Substitutions in a nanobody against a LytTR-type domain

The surface that the binder covered took in a short strand of the target, a helix near its C-terminus and the loop following that helix, along with a few residues from earlier in the chain. The target was an HTH LytTR-type domain-containing protein from Cytophagales, possibly just one domain of it, and the binder was a nanobody of 119 residues.

Target sequence: MNQPAAPTSCIHIGGYAHVQPEEILFCRGDSNYTHVYFVKRRKMTVATTLGTLEDRLTAEGFVRVNRSELVNRNHIENYDGHRVTLSNGTMMPISRRRRKDVRQQLESAFGVFQTLPLQYA

Starting nanobody: QVQLQESGGGLVQAGGSLRLSCAASGIISGNGPLAWYRQTPGKQRERIAIINNKGQTEYVDSVKGRFTISRDDAKNTMYLQMNSLIPEDTAVYYCNLIERPSGFFRLFWGRGTQVTVSS

Structure prediction before any mutation:
């Protein structure tokens, strides 16, 4: 009788919608609405603000990269200090004021062995 | 552009073994760490093993003693030897390269290879 447990981490995104964080690719704010883009299904538009979704999703590994975009770090495919590129090819600039914080969050998530950074000549 | 390609996934019975490969192409520094991640349905991607350019390794507890990461710099290839497989190891496995030019991260991912462990 050992069935795999159903995922237990669902996040309320608005209305009647509860989703698992890994379903979300990124969120984009649009005035008082937020467009929630998914990996495998159609986007949803919710009356929940981007800031409110950020509060709900930060513990799930989402990173605010600019005033209008919150990304799932597990779908980042390229980060060059100034922008991120996601698994579906979407590119997002990192606002200047957020670059230090975004770098720290990504280094914490993807860093290696608690070693000092490699210095280049 | 660096491109990573996984291979070696497939269906295997519990208790069996698989060896995953990750071949890197394009211009690489050769000094960055290489890692394996896996993702099960309903969960975020989890880093399970990492190897730096000095050969030092780190594993999550759930795979210690069963999985071994290695690299062959002459072939620009990383490996994951997976022994004593259990159904909980069923996942898509991704290879990952982290390059740190000029003090920033460049993160490269493979497309993933499915591993399915049947009982």
């Amino acid at each position: 009788m050992n069935q795999p447990a159903a995922p237990t981490s669902c996040i309320h995104i608005g209305g009647y919608a509860h989703v698992q964080p890994e379903e979300i690719l990124f969120c984009r704010g649009d005035s008082n609405y937020t467009h929630v883009y998914f990996v495998k299904r159609r986007k949803m538009t919710v009356a929940t603000t981007l800031g409110t979704l950020e509060d709900r999703l930060t513990a799930e590994g989402f990173v605010r990269v600019n005033r209008s975009e919150l990304v799932n770090r597990n779908h980042i495919e390229n980060y060059d200090g100034h922008r991120v590129t996601l698994s579906n090819g979407t590119m997002m600039p990192i606002s200047r004021r957020r670059r230090k914080d975004v770098r720290q969050q990504l280094e914490s998530a993807f860093g290696v062995f608690q070693t000092l950074p490699l210095q280049y000549a | 552009q660096v491109q990573l390609q996984e291979s070696g996934g497939g269906l295997v019975q519990a208790g069996g073994s698989l060896r995953l490969s990750c071949a890197a192409s394009g211009i690489i520094s050769g000094n960055g760490p290489l890692a394996w991640y896996r993702q099960t349905p309903g969960k975020q991607r989890e880093r399970i093993a990492i190897i730096n350019n000095k050969g030092q390794t780190e594993y999550v507890d759930s795979v210690k003693g069963r999985f071994t990461i290695s690299r062959d710099d002459a072939k620009n290839t990383m490996y994951l030897q997976m022994n004593s497989l259990i159904p909980e190891d069923t996942a898509v496995y991704y290879c990952n390269l982290i390059e740190r030019p000029s003090g920033f991260f460049r993160l490269f991912w493979g497309r993933g290879t499915q591993v399915t462990v049947s009982s």

Every structure and binding outcome here was predicted by computer, and none was measured. Residues are numbered sequentially along each chain, without an antibody numbering scheme. Each design was made from the best one so far, called the current lead. The starting nanobody, which the model could not place on the target with confidence, was the first to hold that role.

The first design changed the binder's glutamate 58 to histidine, in CDR2, and was predicted to be neither stronger nor weaker toward the target. The substitution traded a negative charge for a mostly neutral ring, but His58 made no lasting contact with the target. Glu58 stayed.

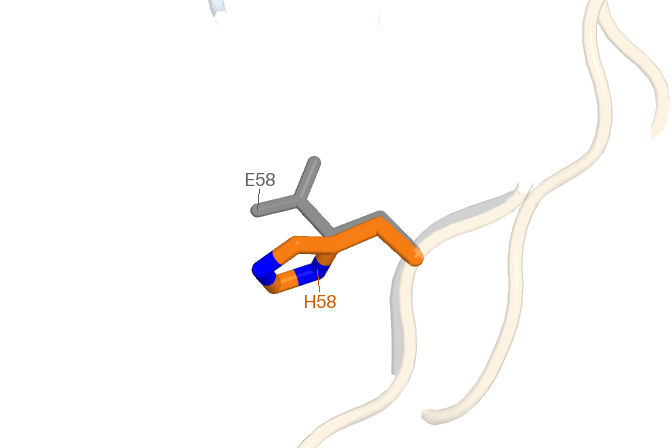
Glutamate 58 to histidine, with the old binder laid onto the new pose, the old side chain gray and the new one orange; target residues, blue in these close-ups, are too distant to be drawn here. Dashes in these pictures mark polar contacts in a single prediction; only those that persist from model to model count as bonds in the text.

Given isoleucine 50 to threonine, also in CDR2, the model expected improved binding. Where there had been no reliable pose, Thr50 now formed a hydrogen bond to the target's Gln114. Threonine keeps the branched shape of isoleucine but is smaller and carries a hydroxyl, which plausibly suited this polar neighbor. The design became the current lead.

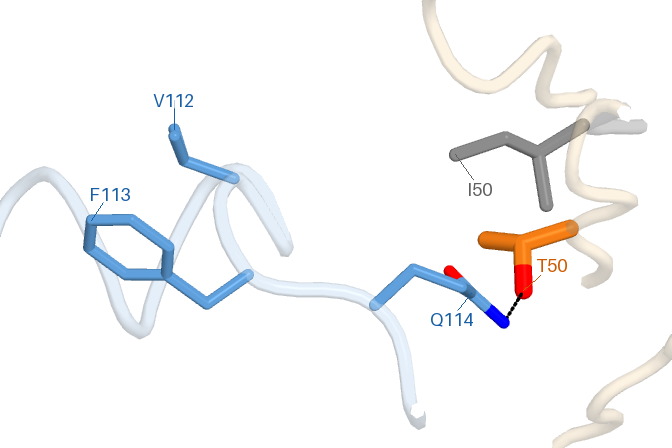
Isoleucine 50 to threonine, with target residues Val112, Phe113 and Gln114.

Between the current lead and a design changing glutamate 58 to threonine, the prediction favored neither. Glu58 had only grazed the target's Gln114, whereas Thr58 packed against the target's Leu116, as did the binder's Gln56. These new contacts brought no evident benefit, and the substitution was not kept.

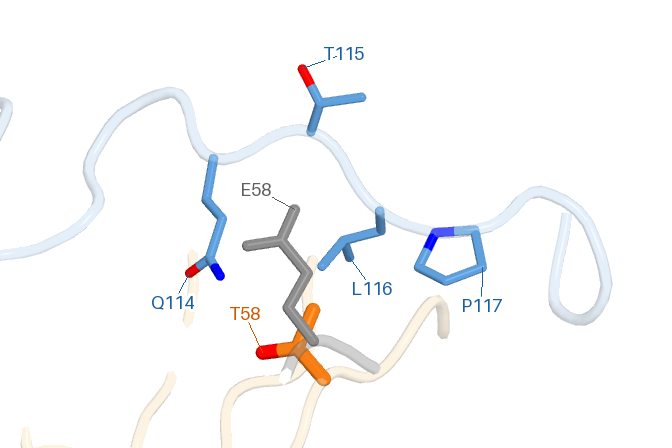
Glutamate 58 to threonine, with target residues Gln114, Thr115, Leu116 and Pro117.

The next design changed phenylalanine 105 to leucine, in CDR3, and was the weaker binder in the model. Phe105 had made a backbone-to-backbone hydrogen bond with the target's Tyr79 and had packed against Tyr79, Leu106, Phe110 and Val112, a hydrophobic cluster spanning strand, helix and loop. With leucine, the model no longer settled on a pose. Leucine is hydrophobic too, so the loss suggested that the size or flat shape of the ring mattered. Phe105 was retained.

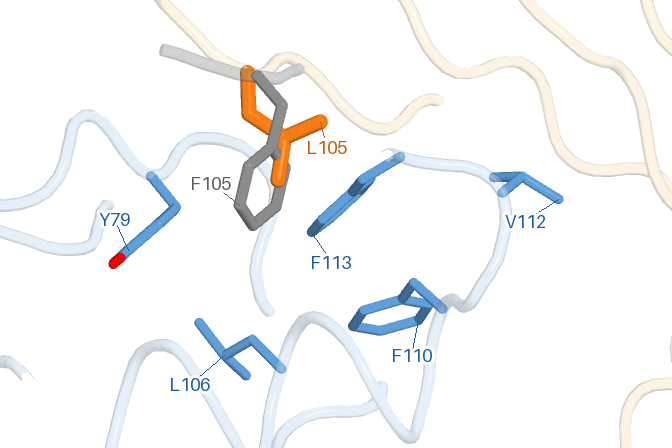
Phenylalanine 105 to leucine, with target residues Tyr79, Leu106, Phe110, Val112 and Phe113.

With leucine 107 to arginine, further along CDR3, the expected binding was greatly diminished. Leu107 had rested against the target's Phe110 while its backbone hydrogen-bonded to that of the target's Glu77. The arginine design could not be placed reliably. A nearby glutamate might seem to invite a positive charge, but that bond had involved only backbone atoms, and the side chain had faced a nonpolar ring, probably a poor setting for arginine. Leu107 remained.

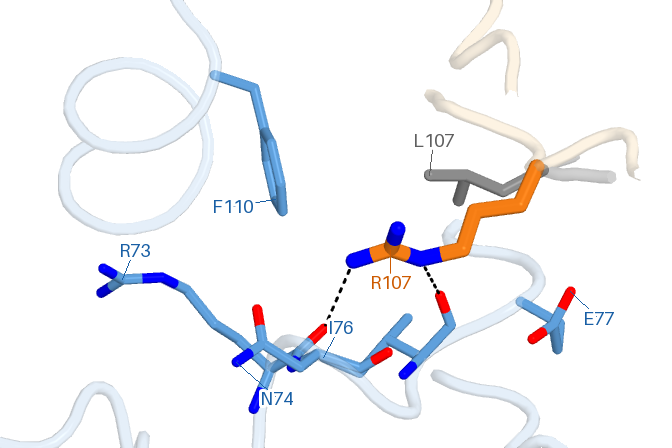
Leucine 107 to arginine, with target residues Arg73, Asn74, Ile76, Glu77 and Phe110.

When asparagine 52 to tyrosine, in CDR2, was compared with the current lead, the variant was the better predicted binder. Asn52 had only brushed the target's Gln114 and Thr115. Tyr52 packed against the target's Phe113 and Gln114 and hydrogen-bonded to the backbone of Gly111 and Phe113. Elsewhere, the binder's Gln44 came to rest on the target's Glu22, and its Gln56 on Gln114. Tyrosine offers a long reach, a broad ring and a polar tip, a combination that seemed to suit a loop exposing both hydrophobic side chains and backbone. This design, carrying Thr50 and Tyr52, became the current lead.

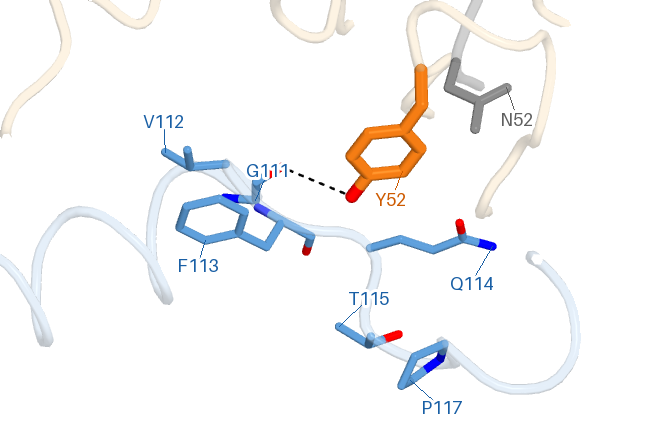
Asparagine 52 to tyrosine, with target residues Gly111, Val112, Phe113, Gln114, Thr115 and Pro117.

A design changing glutamine 56 to valine, in CDR2, was computed to bind about as well as the current lead. Both side chains lay against the target's Gln114, so this contact apparently did not depend on the glutamine's amide. Gln56 was left in place.

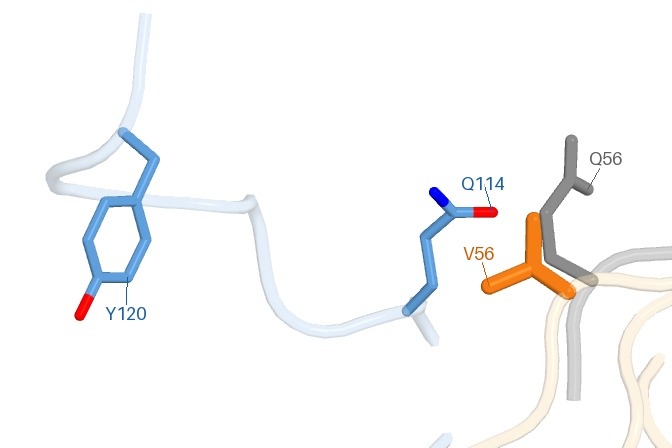
Glutamine 56 to valine, with target residues Gln114 and Tyr120.

For proline 33 to asparagine, in CDR1, the model expected much poorer binding. Pro33 had packed on the target's Val112, while Asn33 held no stable contact, and the binder shifted. In the framework, the binder's Gln44 lost its packing on the target's Glu22 and Asn74 and its hydrogen bond to Asn72. New contacts, including one from the binder's Arg47 to the target's Gln114, did not compensate. Proline's rigid, nonpolar ring may have both shaped CDR1 and matched the valine better than an amide could. Pro33 was kept.

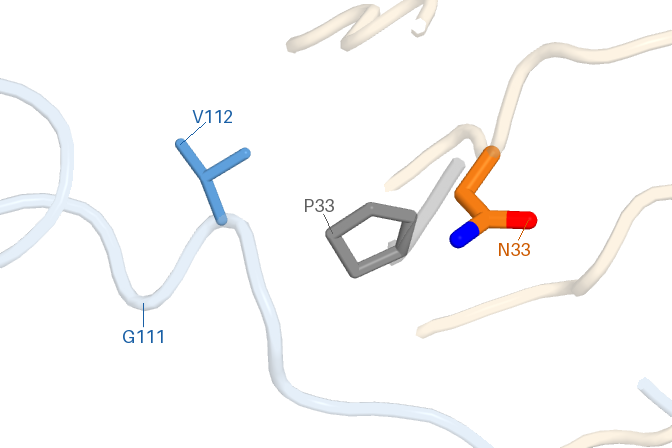
Proline 33 to asparagine, with target residues Gly111 and Val112.

Of the current lead and a design changing arginine 106 to lysine, in CDR3, the lead had the better predicted binding. Arg106 had lightly touched the target's Asn78 and Tyr79, and Lys106 just as lightly touched Tyr79 and Asp80. The binder's Arg100 also came off the target's Phe113. With the charge conserved and the direct contacts so faint, the cause was unclear. Arg106 stayed.

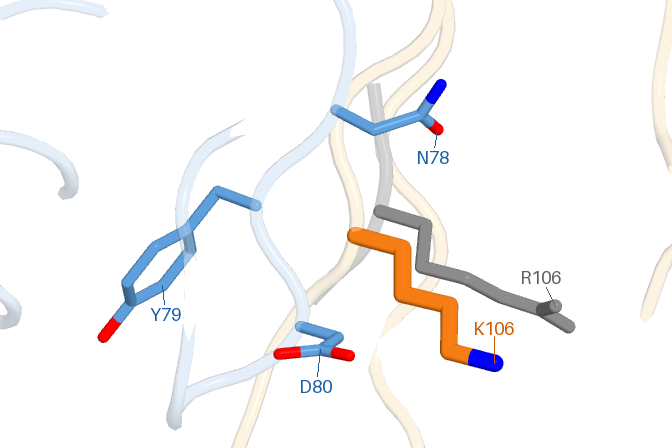
Arginine 106 to lysine, with target residues Asn78, Tyr79 and Asp80.

Changing isoleucine 98 to phenylalanine, in CDR3, gave a far weaker binder in the prediction. Ile98 had fitted against the target's Phe110 and Val112, and with phenylalanine no dependable pose emerged. The bulkier ring probably crowded a space that isoleucine already filled, so a hydrophobic patch did not automatically reward a larger hydrophobic residue. The substitution was dropped.

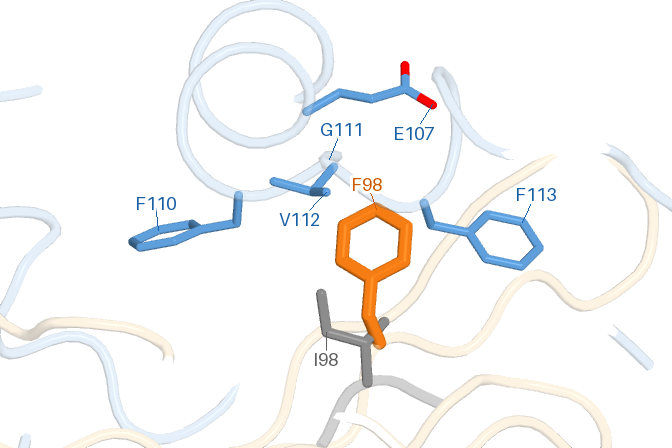
Isoleucine 98 to phenylalanine, with target residues Glu107, Phe110, Gly111, Val112 and Phe113.

Given tyrosine 52 to threonine, the modelled binding fell sharply. Thr52 kept neither the tyrosine's packing on the target's Phe113 and Gln114 nor its hydrogen bonds to the loop backbone. The pose moved, the binder's Gln44 and Gln56 left the target's Glu22 and Gln114, and its Arg47 bonded to the backbone of the target's Phe110. Like asparagine, threonine is polar but short, which suggested that this position needed tyrosine's reach and ring. Tyr52 was carried forward.

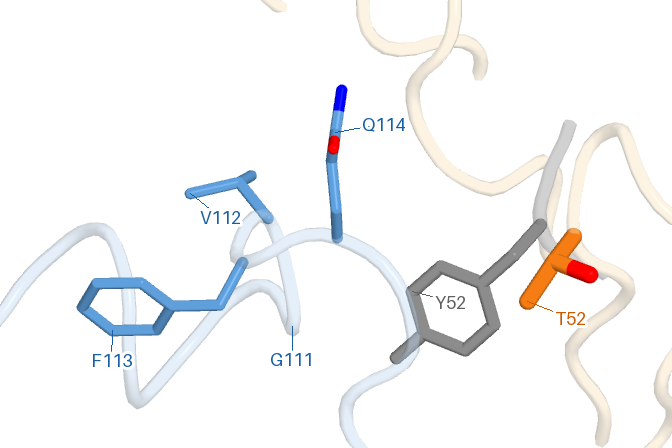
Tyrosine 52 to threonine, with target residues Gly111, Val112, Phe113 and Gln114.

Between phenylalanine 104 to proline, in CDR3, and the current lead, the prediction favored the lead by a wide margin. Phe104 had lain against the target's Asp80 and Gly81, and Pro104 reached only Gly81. As the binder shifted, its Tyr52 left the target's Phe113 and packed on Thr115, while its Gln44 and Gln56 lost their packing on Asn74 and Gln114. Proline restricts the backbone and may have distorted the stretch leading into the binder's Phe105. It was not kept.

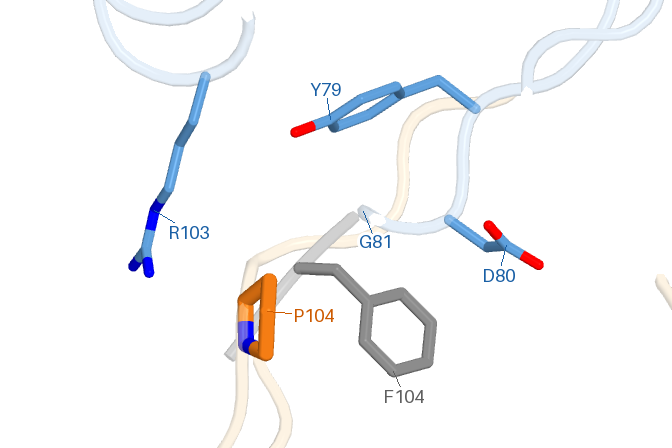
Phenylalanine 104 to proline, with target residues Tyr79, Asp80, Gly81 and Arg103.

Phenylalanine 105 to leucine was then made again, this time with Tyr52 present, and was predicted to bind far more weakly. In this lead, Phe105 had packed against the target's Tyr79, Leu106, Glu107, Phe110 and Val112. Leucine once more left the model without a trustworthy pose, so the added CDR2 contacts evidently could not stand in for this ring. Phe105 stayed.

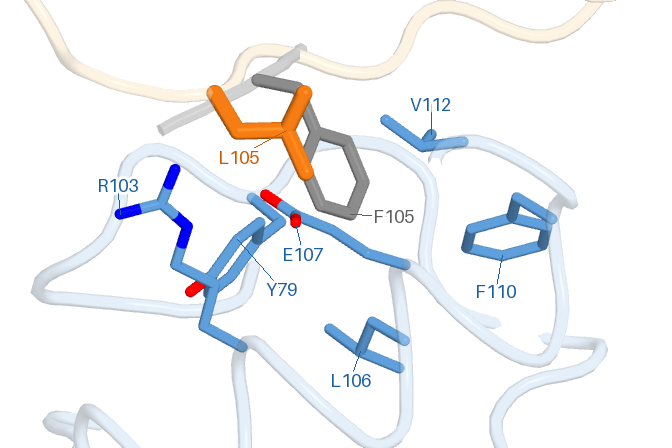
Phenylalanine 105 to leucine, with target residues Tyr79, Arg103, Leu106, Glu107, Phe110 and Val112.

With arginine 100 to alanine, in CDR3, the model expected diminished binding. Arg100 had stretched across the target's Val112 and Phe113, whereas Ala100 hardly reached Val112. The binder's Tyr52 also lost Phe113, and its Gln44 and Gln56 lost Glu22 and Gln114, although its Phe105 and Leu107 gained backbone hydrogen bonds with the target's Tyr79 and Glu77. Arginine's long stem can serve as a packing surface, which alanine probably could not replace. Arg100 was retained.

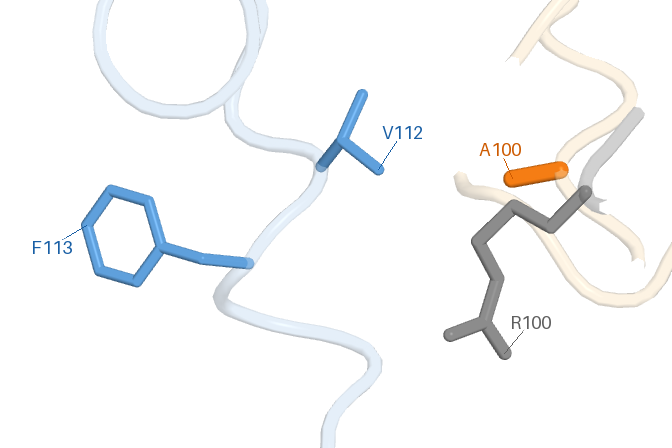
Arginine 100 to alanine, with target residues Val112 and Phe113.

Set against the current lead, phenylalanine 104 to leucine was much the poorer predicted binder. Leu104 gave up the packing on the target's Asp80 and Gly81 and only skimmed Arg103. The pose changed, with the binder's Leu107 now pairing with the backbone of the target's Tyr79, which suggested that CDR3 had slid along the strand. The binder's Pro33 lost the target's Val112, and its Gln44 lost Glu22 and Glu60. The contacts did not reveal why leucine caused this movement, and it was discarded.

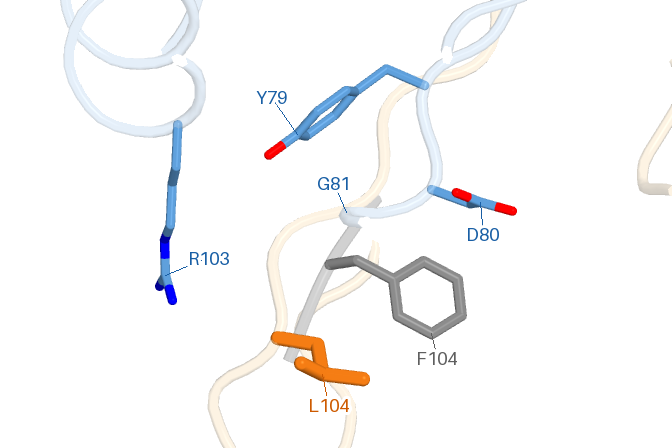
Phenylalanine 104 to leucine, with target residues Tyr79, Asp80, Gly81 and Arg103.

The design changing phenylalanine 104 to glycine was computed to be a stronger binder than the current lead. The packing on the target's Asp80 and Gly81 disappeared, and Gly104 made only faint contact with Tyr79 and Asp80. However, the binder's Phe105 and Leu107 gained backbone hydrogen bonds with the target's Tyr79 and Glu77, and its Tyr52 packed on Leu116. The binder's Gln44, Gln56 and Arg100 lost their packing on Glu22, Gln114 and Phe113, respectively. Size alone could not explain this position, since leucine and proline are also smaller than phenylalanine. Glycine's backbone freedom may have let CDR3 settle along the target's strand, though the same hydrogen bonds had not rescued the Ala100 design. The substitution was kept.

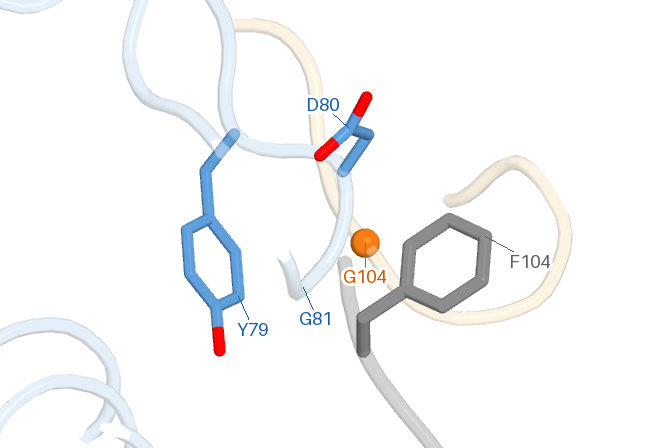
Phenylalanine 104 to glycine, with target residues Tyr79, Asp80 and Gly81.

That design was the best overall, combining isoleucine 50 to threonine, asparagine 52 to tyrosine and phenylalanine 104 to glycine. Its predicted binding was far better than that of the starting nanobody, although the modelled interface was only moderately confident.

Final nanobody: QVQLQESGGGLVQAGGSLRLSCAASGIISGNGPLAWYRQTPGKQRERIATIYNKGQTEYVDSVKGRFTISRDDAKNTMYLQMNSLIPEDTAVYYCNLIERPSGGFRLFWGRGTQVTVSS

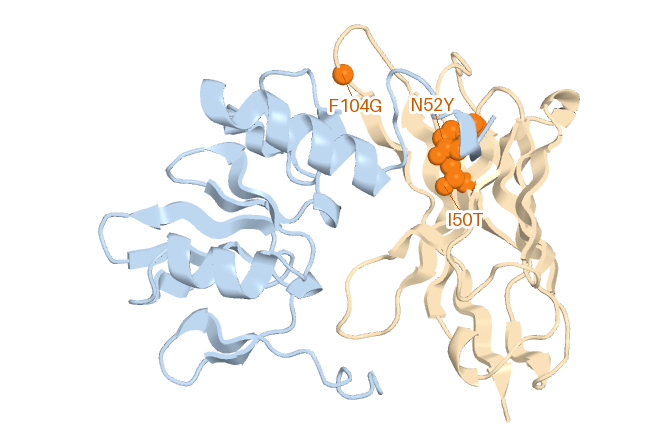
The whole final complex, with the target pale blue, the binder pale orange and the side chains that differ from the start as orange spheres.

The predictions favored a binder that covered the target's hydrophobic cluster around Phe110 and Val112 with closely fitted side chains: an aromatic ring at binder position 105, a compact aliphatic residue at 98 and a nonpolar one at 107. They also favored a flexible glycine at 104, with the backbone of 105 and 107 paired to the target's Tyr79 and Glu77. Along the target's loop, they favored tyrosine at 52, against Phe113 and Leu116, and a long arginine at 100, against Val112 and the Phe113 backbone. Threonine at 50, proline at 33 and arginine at 106 were preferred too, though none held a steady contact in the final model.

The binder's framework supplied polar contacts that no substitution tested directly, from Gly42 to the target's Glu22, from Gln44 to Glu60, Asn72 and Asn74, from Arg45 to Asn74, and from Arg47 to the backbone of Ser108 and Ala109. Binder positions 56 and 58, which ended against the target's Leu116 and Tyr120, tolerated the substitutions tried. What the predictions advised against was shrinking 52, 100 or 105, enlarging 98, putting a positive charge at 107, and placing asparagine at 33, lysine at 106, or proline or leucine at 104.